# Designing a minibinder against a DUF5348 domain-containing protein

The target is a DUF5348 domain-containing protein from Fusobacteriaceae.

Target sequence, possibly a single domain of the protein: MLDKKYIGFLKELKSLKSSASNLLKSDSGEEFENIKCHEIIGYLKVEIENALHEMELLSKTTLEGKLVLNSQGRFNLDTAQELYFTCGSPIELLIDGEWYRGRVESDGDDYYFYNYESENQTLEEGMKARIRVDRG

Starting binder sequence: SRYLIVFRIMLYMLRRFLSEEDLEEVRERFEERFEEVEDPEDLRELYEEVDRYLNEHSEELYEGGNGDYPSYEEWFEFLSERLRDLFEDYLAQ

Backbone model:
Amino acid sequence: MLDKKYIGFLKELKSLKSSASNLLKSDSGEEFENIKCHEIIGYLKVEIENALHEMELLSKTTLEGKLVLNSQGRFNLDTAQELYFTCGSPIELLIDGEWYRGRVESDGDDYYFYNYESENQTLEEGMKARIRVDRG
Amino acid sequence: SRYLIVFRIMLYMLRRFLSEEDLEEVRERFEERFEEVEDPEDLRELYEEVDRYLNEHSEELYEGGNGDYPSYEEWFEFLSERLRDLFEDYLAQ
């Protein structure tokens, strides 16, 4: 779970997003500088939305387990065997003591971990993995 | 027109969802349409056309994109929500 200071920053980002939206509802007028600032604030709002999405995802709880193959040849977590991974499914793997974010992909023959930060690797039974789940 | 700003912001937002090639297709298809928008009713109609295009090509666009999103369904739902939120800022004028 995210530290309280980051949760507090999420609230600041939501407030800034609202301020940007209110400004964007107004007409920029015809002055070059105002038009450009209006556009910059639009881009900023998009980045705030991206940051909110990422930080809200990271604020979710994890369901951790080991990868196992089911009878249909798909991977799932041993802790949630009713939830199997498909191509594009987000997953986090523990590799050499560090967690990495990525997604499940297939090359037609094997499922592999598309690593967002490092080298990809083939998925194998027994790998430590986790998914982000909503907390009720 | 001032509604070209909406288009530029839309393309910027879509960079998290679509490939460069698909972004260029969106630019080619819609840029002049945004230049022709004169009032919020025109903008609403154009939003519906963009939404329809993205819906009709959604699986192809998802497969080509740089997915930070969990699945096709979540990708599409988030894309649709972000698109709607963007246009609502300008439709409220």

All structures and binding effects here are predictions, not measurements, and experiments might show something different.

## The binder loop and its neighboring helices

Trial 1 makes the binder replacement S71N, and predicted binding is essentially unchanged. S71, in the loop before helix 4, only grazes target G88, and asparagine finds no lasting partner. The starting design remains the baseline, meaning the best design so far, on which each new trial is built.

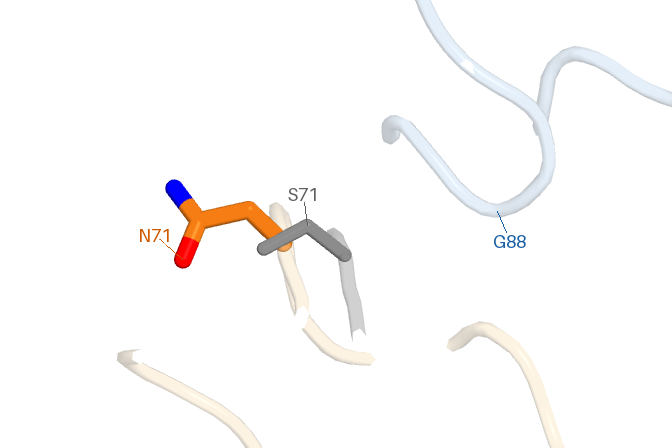
S71N near target G88, with the old side chain in gray, the new one in orange and the target in blue. Here and below, any dashes link polar atoms that lie close in one sampled model; only those that persist from model to model count as bonds in the text.

Trial 2, Y12T/Y62F/D89E, is disfavored by the calculation and dropped. In the baseline, Y12 on helix 1 lies against target Y43, V46 and E47 and hydrogen-bonds to the last. D89 on helix 4 touches target S21 and forms a salt bridge with target K45, while Y62 on helix 3 has no stable contact. The variant cannot be placed reliably on the target. Losing the broad Y12 ring is a plausible cause, but the replacements are not tested separately.

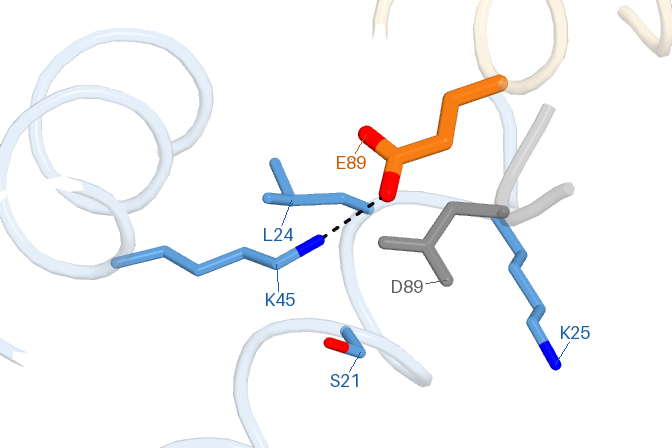
D89E with target S21, L24, K25 and K45.

Trial 3, P70V/D89Y, comes out level with the baseline and is not kept. Loop residue P70 rests on target P90, whereas valine only brushes target H53 and G88. Y89 gives up the salt bridge and leans on target K25. Binder D85 takes over the pairing with target K45, which may compensate.

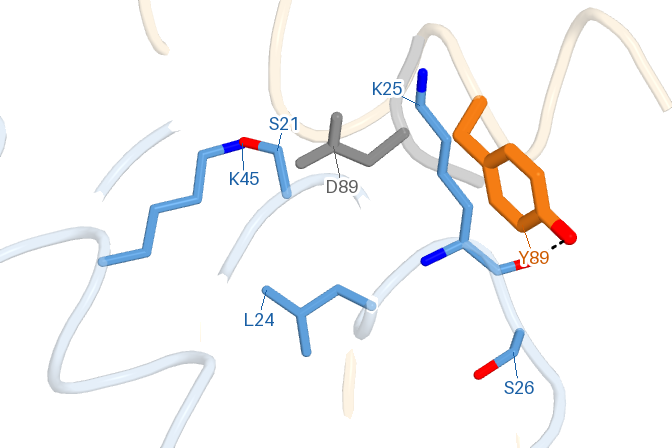
D89Y with target S21, L24, K25, S26 and K45.

In trial 4, P70M is predicted to boost binding. Position 70 trades target P90 for target H53, which binder Y69 stops touching. The long, flexible methionine probably reaches the histidine ring better than proline or valine can. M70 enters the baseline.

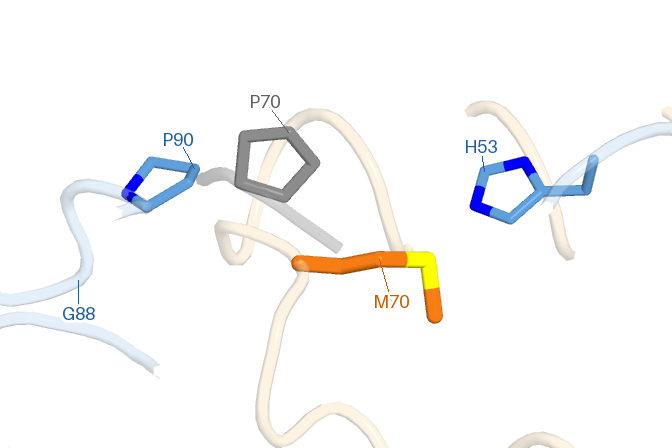
P70M with target H53, G88 and P90.

## The target's strands and the helix beside them

The calculation favors trial 5, R16I/D68Y. On helix 1, I16 keeps the contact with target N50 but loses arginine's salt bridge to target E54. In the loop, D68 touches only target Y116, while Y68 spreads across target R101, G102, Y114 and Y116 and forms a backbone-to-backbone hydrogen bond with target R103. Elsewhere, binder Y62 gains a hydrogen bond to the backbone of target G88, and binder R8 loses its salt bridge to target E39. Covering the strand surface with an aromatic ring is the likeliest benefit, though neither replacement is isolated. Both are carried forward.

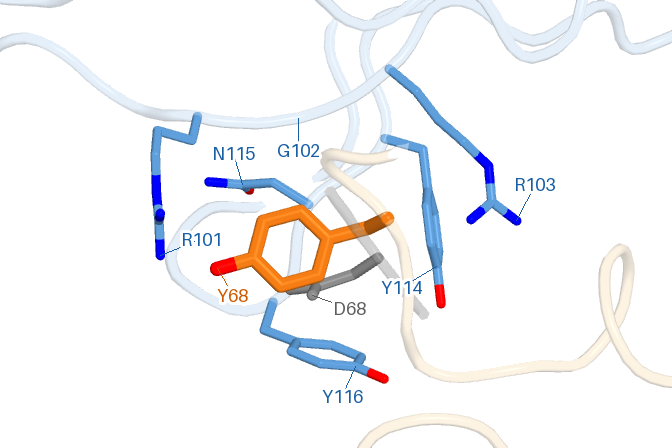
D68Y with target R101, G102, R103, Y114, N115 and Y116.

Trial 6, N66E/E74D, makes no appreciable difference to the prediction, so the baseline stands. Loop position 66 exchanges packing against target Y116 for a glancing contact with target R103. On helix 4, the shorter D74 loses an already marginal contact with target K60.

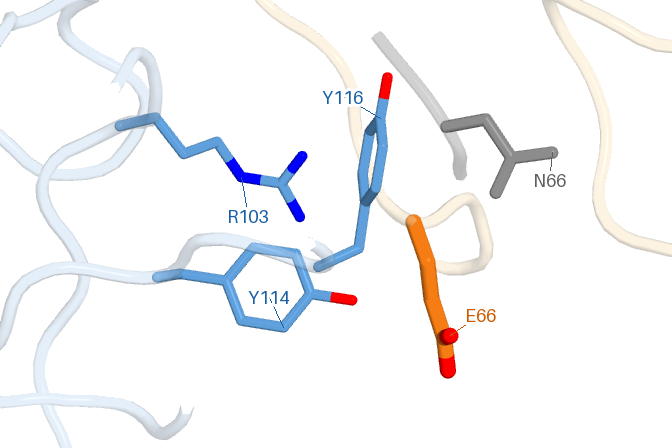
N66E with target R103, Y114 and Y116.

Trial 7 introduces R82H/Y90E, which is predicted to diminish binding. On helix 4, R82 forms a salt bridge with target E49 and a hydrogen bond with target N50. Histidine, shorter and mostly neutral, still touches and hydrogen-bonds to that glutamate but loses the bridge and the bond to the asparagine. E90 gains a hydrogen bond to target H38 in place of faint contacts with target L24 and G42. The lost charge pair may explain the decline, and neither replacement is kept.

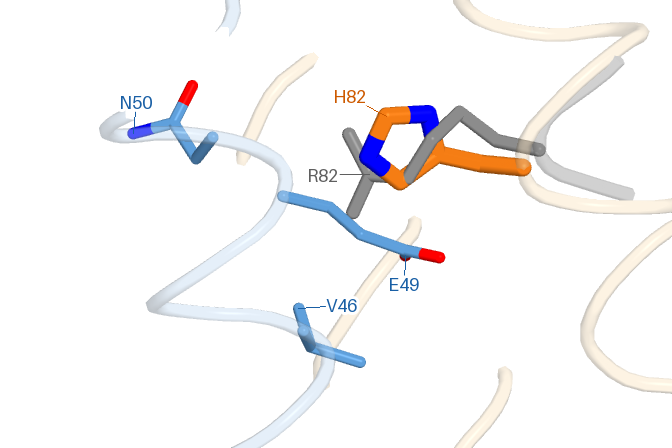
R82H with target V46, E49 and N50.

Y12N, in trial 8, is disfavored by the calculation. Asparagine still touches target Y43 and hydrogen-bonds to target E47, but packing against target V46 and E47 disappears. This suggests that the ring's surface matters and a hydrogen bond cannot stand in for it. Y12 stays.

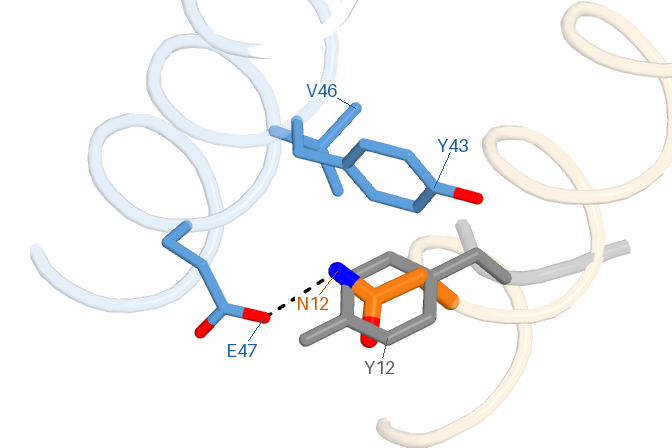
Y12N with target Y43, V46 and E47.

Trial 9, I9Q/Y62A, is predicted to diminish binding sharply and is discarded. I9 on helix 1 sits against target G42 and Y43, where glycine leaves room for a nonpolar side chain. Glutamine would put a polar amide there, while alanine cannot reproduce the bond from binder Y62 to target G88. No dependable bound arrangement emerges, so either or both could be responsible.

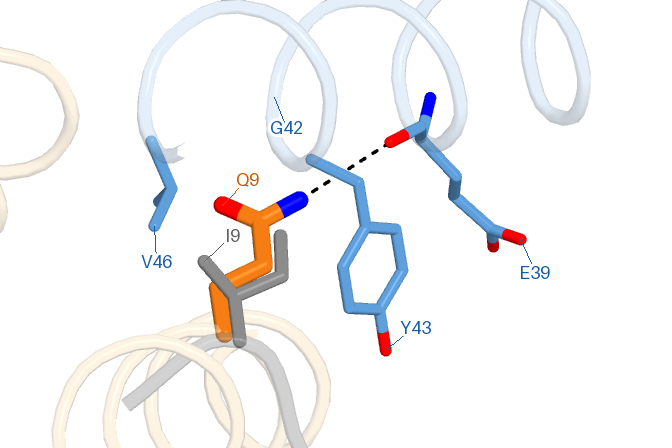
I9Q with target E39, G42, Y43 and V46.

## The end of helix 3 and the patch around target Y116

In trial 10, E63R/N66R is favored by the calculation and joins the baseline. Position 63 keeps its backbone hydrogen bond to target R103. R66 retains the packing against target Y116 and adds a hydrogen bond to it. Nearby, binder S19 meets target Y116, binder Y62 settles against target R103, and the backbone of binder G64 bonds to target Y114. The whole patch appears to fit more closely, though each arginine's share is unknown.

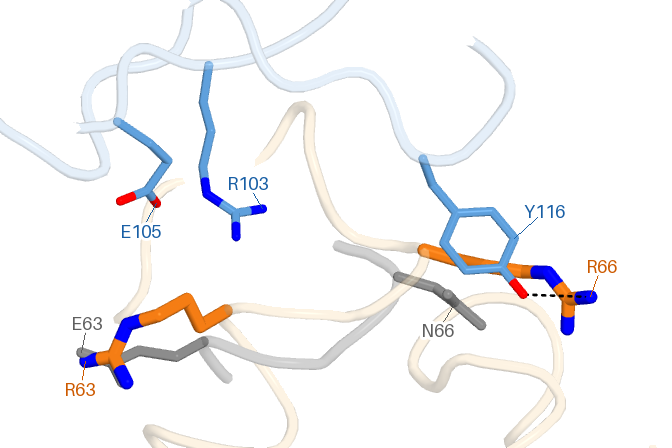
N66R and E63R with target R103, E105 and Y116.

The calculation strongly disfavors trial 11, I16L/Y68H/F78M, and the baseline is retained. L16 still touches target N50, and M78 on helix 4 still touches target H53. The conspicuous change is at position 68: tyrosine covers target R101, G102, Y114, N115 and Y116, while histidine merely skims the area. Its smaller, more polar ring may be unable to hold this patch together, since the neighboring contacts gained in trial 10 also vanish.

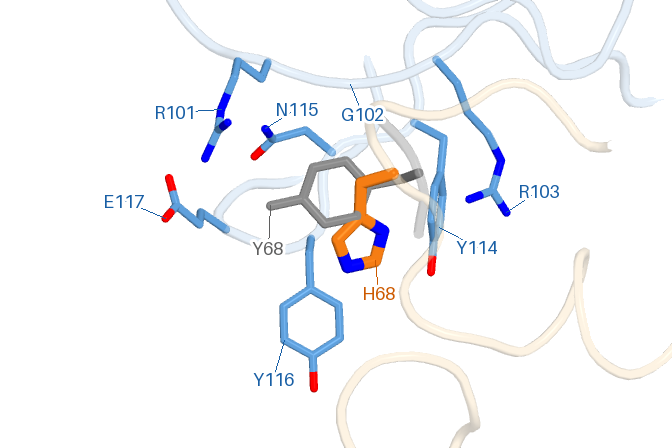
Y68H with target R101 to R103 and Y114 to E117.

Trial 12, R2L/Y62R/Q93R, is predicted to diminish binding greatly and is set aside. In the baseline, R2 forms a salt bridge with target D27, and Y62 engages target G88 and R103. The terminal Q93 touches target S26 and D27 and hydrogen-bonds to target L24 and H38. The variant's position on the target is too uncertain to assign contacts. Disturbing several attachment points together may be the cause.

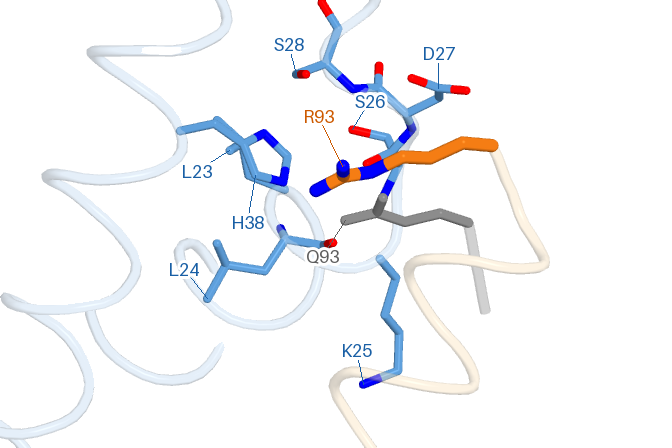
Q93R, with the variant laid onto the earlier design's pose, beside target L23 to S28 and H38.

Trial 13, Y68A/S71R, is disfavored by the calculation and not adopted. A68 makes backbone hydrogen bonds to target R103 and still touches target Y114 and N115, but no longer covers target R101, G102 or Y116. R71 keeps serine's contact with target P90 and adds packing and a hydrogen bond with target S89. These additions apparently cannot make up for the missing ring.

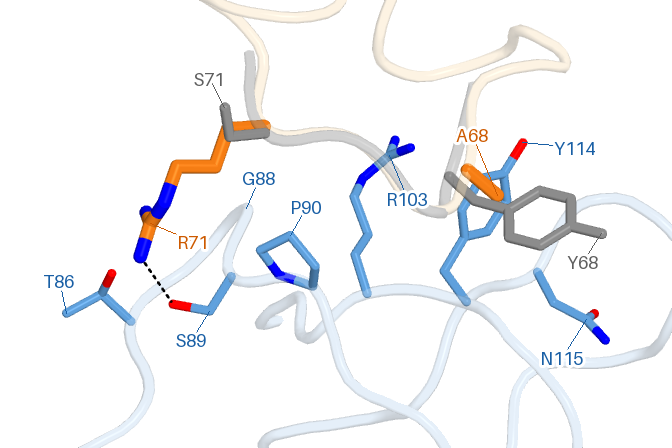
Y68A and S71R with target S89, P90, R103, Y114 and N115.

With R8Y/Y68I, trial 14 is predicted to diminish binding by a wide margin. Position 8 on helix 1 hardly reaches target Y43 with either side chain. I68 loses tyrosine's packing and only grazes target R103, suggesting that a branched hydrophobic group is a poor substitute for a flat ring here. The baseline is unchanged.

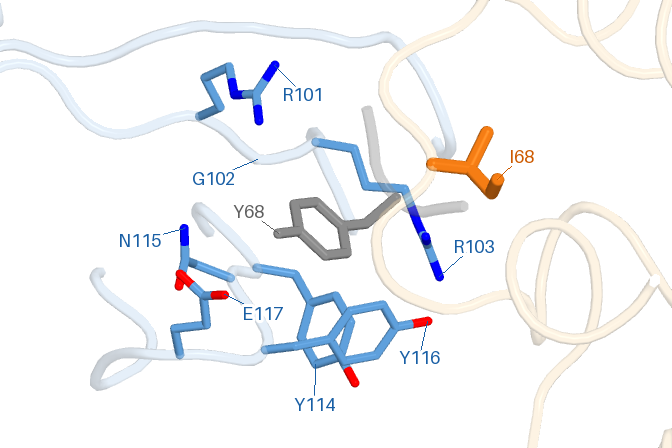
Y68I with target R101 to R103 and Y114 to E117.

The calculation disfavors trial 15, S19I/A92Q, so it goes no further. In the loop after helix 1, I19 loses serine's contact with target Y116, while Q92 on helix 4 touches target K25 as alanine does. Binder R66 swaps its hydrogen bond to target Y116 for a salt bridge with target E47, and binder G64 and G65 lose their backbone bonds to target Y114. The bulkier residue at 19 may unsettle this region.

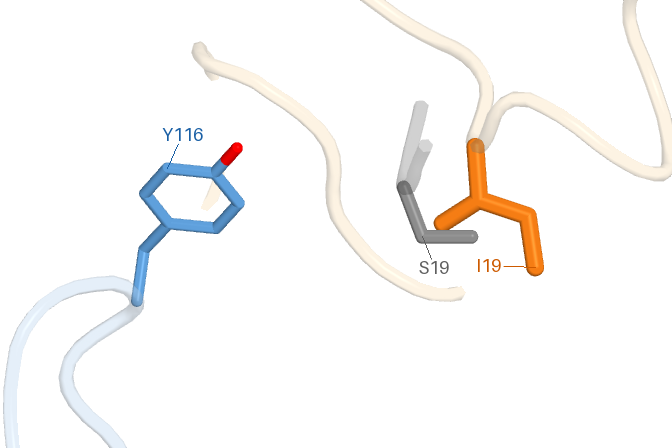
S19I with target Y116.

## Helix 1 and the turn after helix 3

In trial 16, M13L is predicted to diminish binding. Both side chains rest on target V46, but binder S19 loses target Y116 and binder R82 loses its hydrogen bond to target N50. The local contact does not explain the result, although branched leucine might shift how helix 1 sits. M13 is retained.

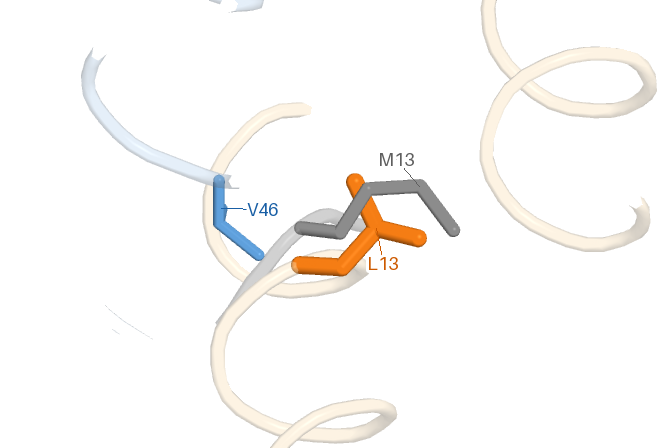
M13L with target V46.

Trial 17, I9V/R66P/F78L, is neither favored nor disfavored, and the baseline holds. Each new residue preserves the old packing: V9 with target G42 and Y43, P66 with target Y116, and L78 with target H53. The hydrogen bonds from binder G64, G65 and R66 to target Y114 and Y116 disappear at no net cost, so they may be dispensable when packing survives.

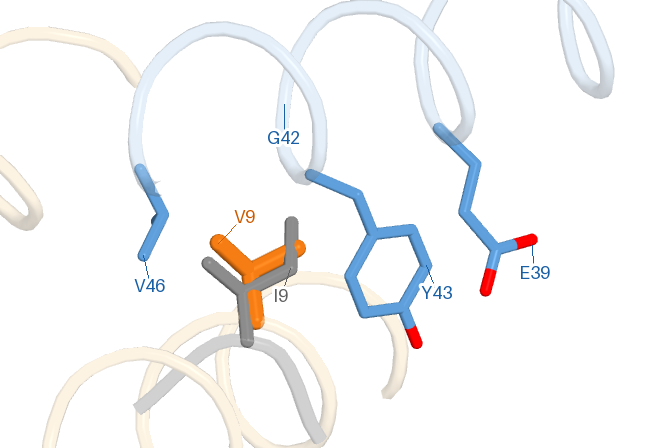
I9V with target E39, G42, Y43 and V46.

Trial 18, G65F, is heavily disfavored by the calculation. The backbone hydrogen bond at this loop position moves from target Y114 to target R103. Binder G64 and Y68 also lose target Y114, and binder S19 loses target Y116. Glycine probably allows a turn or close approach that phenylalanine cannot, and it stays in the baseline.

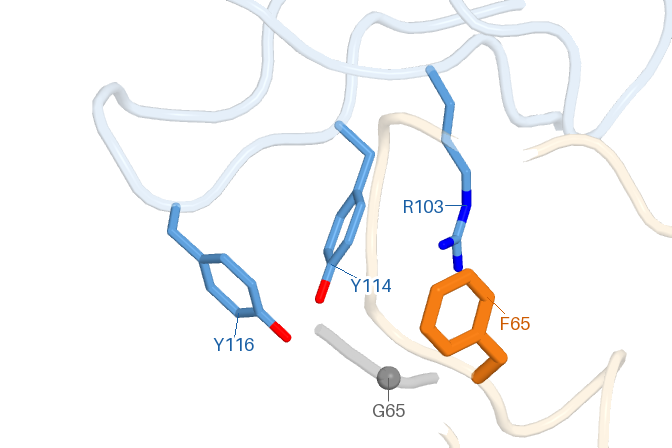
G65F with target R103, Y114 and Y116.

Trial 19, I16Y/R52A/G64S, is predicted to boost binding and becomes the baseline. Y16 keeps isoleucine's contact with target N50, extends onto target E54, and hydrogen-bonds to target H53 and E54. On helix 3, position 52 has no stable target contact before or after, and S64 trades glycine's backbone bond to target Y114 for light contacts. Binder R66 loses its hydrogen bond to target Y116. Tyrosine's combination of ring and hydroxyl is the most plausible source of the gain, but it is not tested alone.

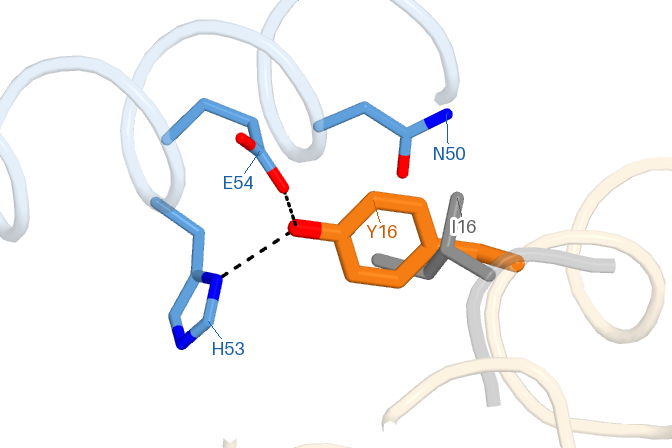
I16Y with target N50, H53 and E54.

## The whole interface

The best design comes from trial 19 and is strongly favored over the start by the calculation. It carries R16Y/R52A/E63R/G64S/N66R/D68Y/P70M, and its interface is predicted with confidence.

Final binder sequence: SRYLIVFRIMLYMLRYFLSEEDLEEVRERFEERFEEVEDPEDLRELYEEVDAYLNEHSEELYRSGRGYYMSYEEWFEFLSERLRDLFEDYLAQ

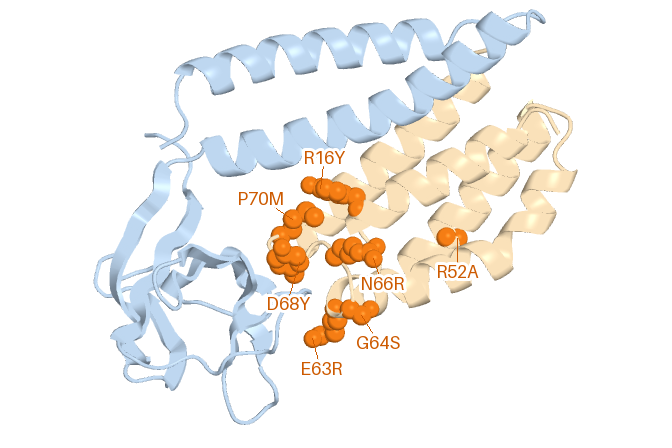
The final complex, with the target in pale blue, the binder in pale orange and the side chains that differ from the start as orange spheres.

Along the target helix from G42 to E54, the predictions favor a nonpolar and aromatic face on binder helix 1: isoleucine or valine at 9, tyrosine at 12, methionine at 13 and tyrosine at 16. Target H53 suits methionine at binder position 70 and a hydrophobic residue such as phenylalanine or leucine at 78. Binder R82 supplies a long, positive partner for target E49, whereas the salt bridge from binder D89 appears replaceable.

At the target patch formed by R101 to R103 and Y114 to Y116, the predictions favor tyrosine at binder position 68, glycine at 65 and a residue at 66 that packs against target Y116. The arginines at 63 and 66 are favored as a pair. Keeping binder Y62 and S19 is prudent, although they are only ever replaced alongside other residues.

The clearest things to avoid are a bulky side chain at 65, a small polar one at 12 and leucine at 13. Combined replacements also argue against histidine, alanine or isoleucine at 68, glutamine at 9 and histidine at 82.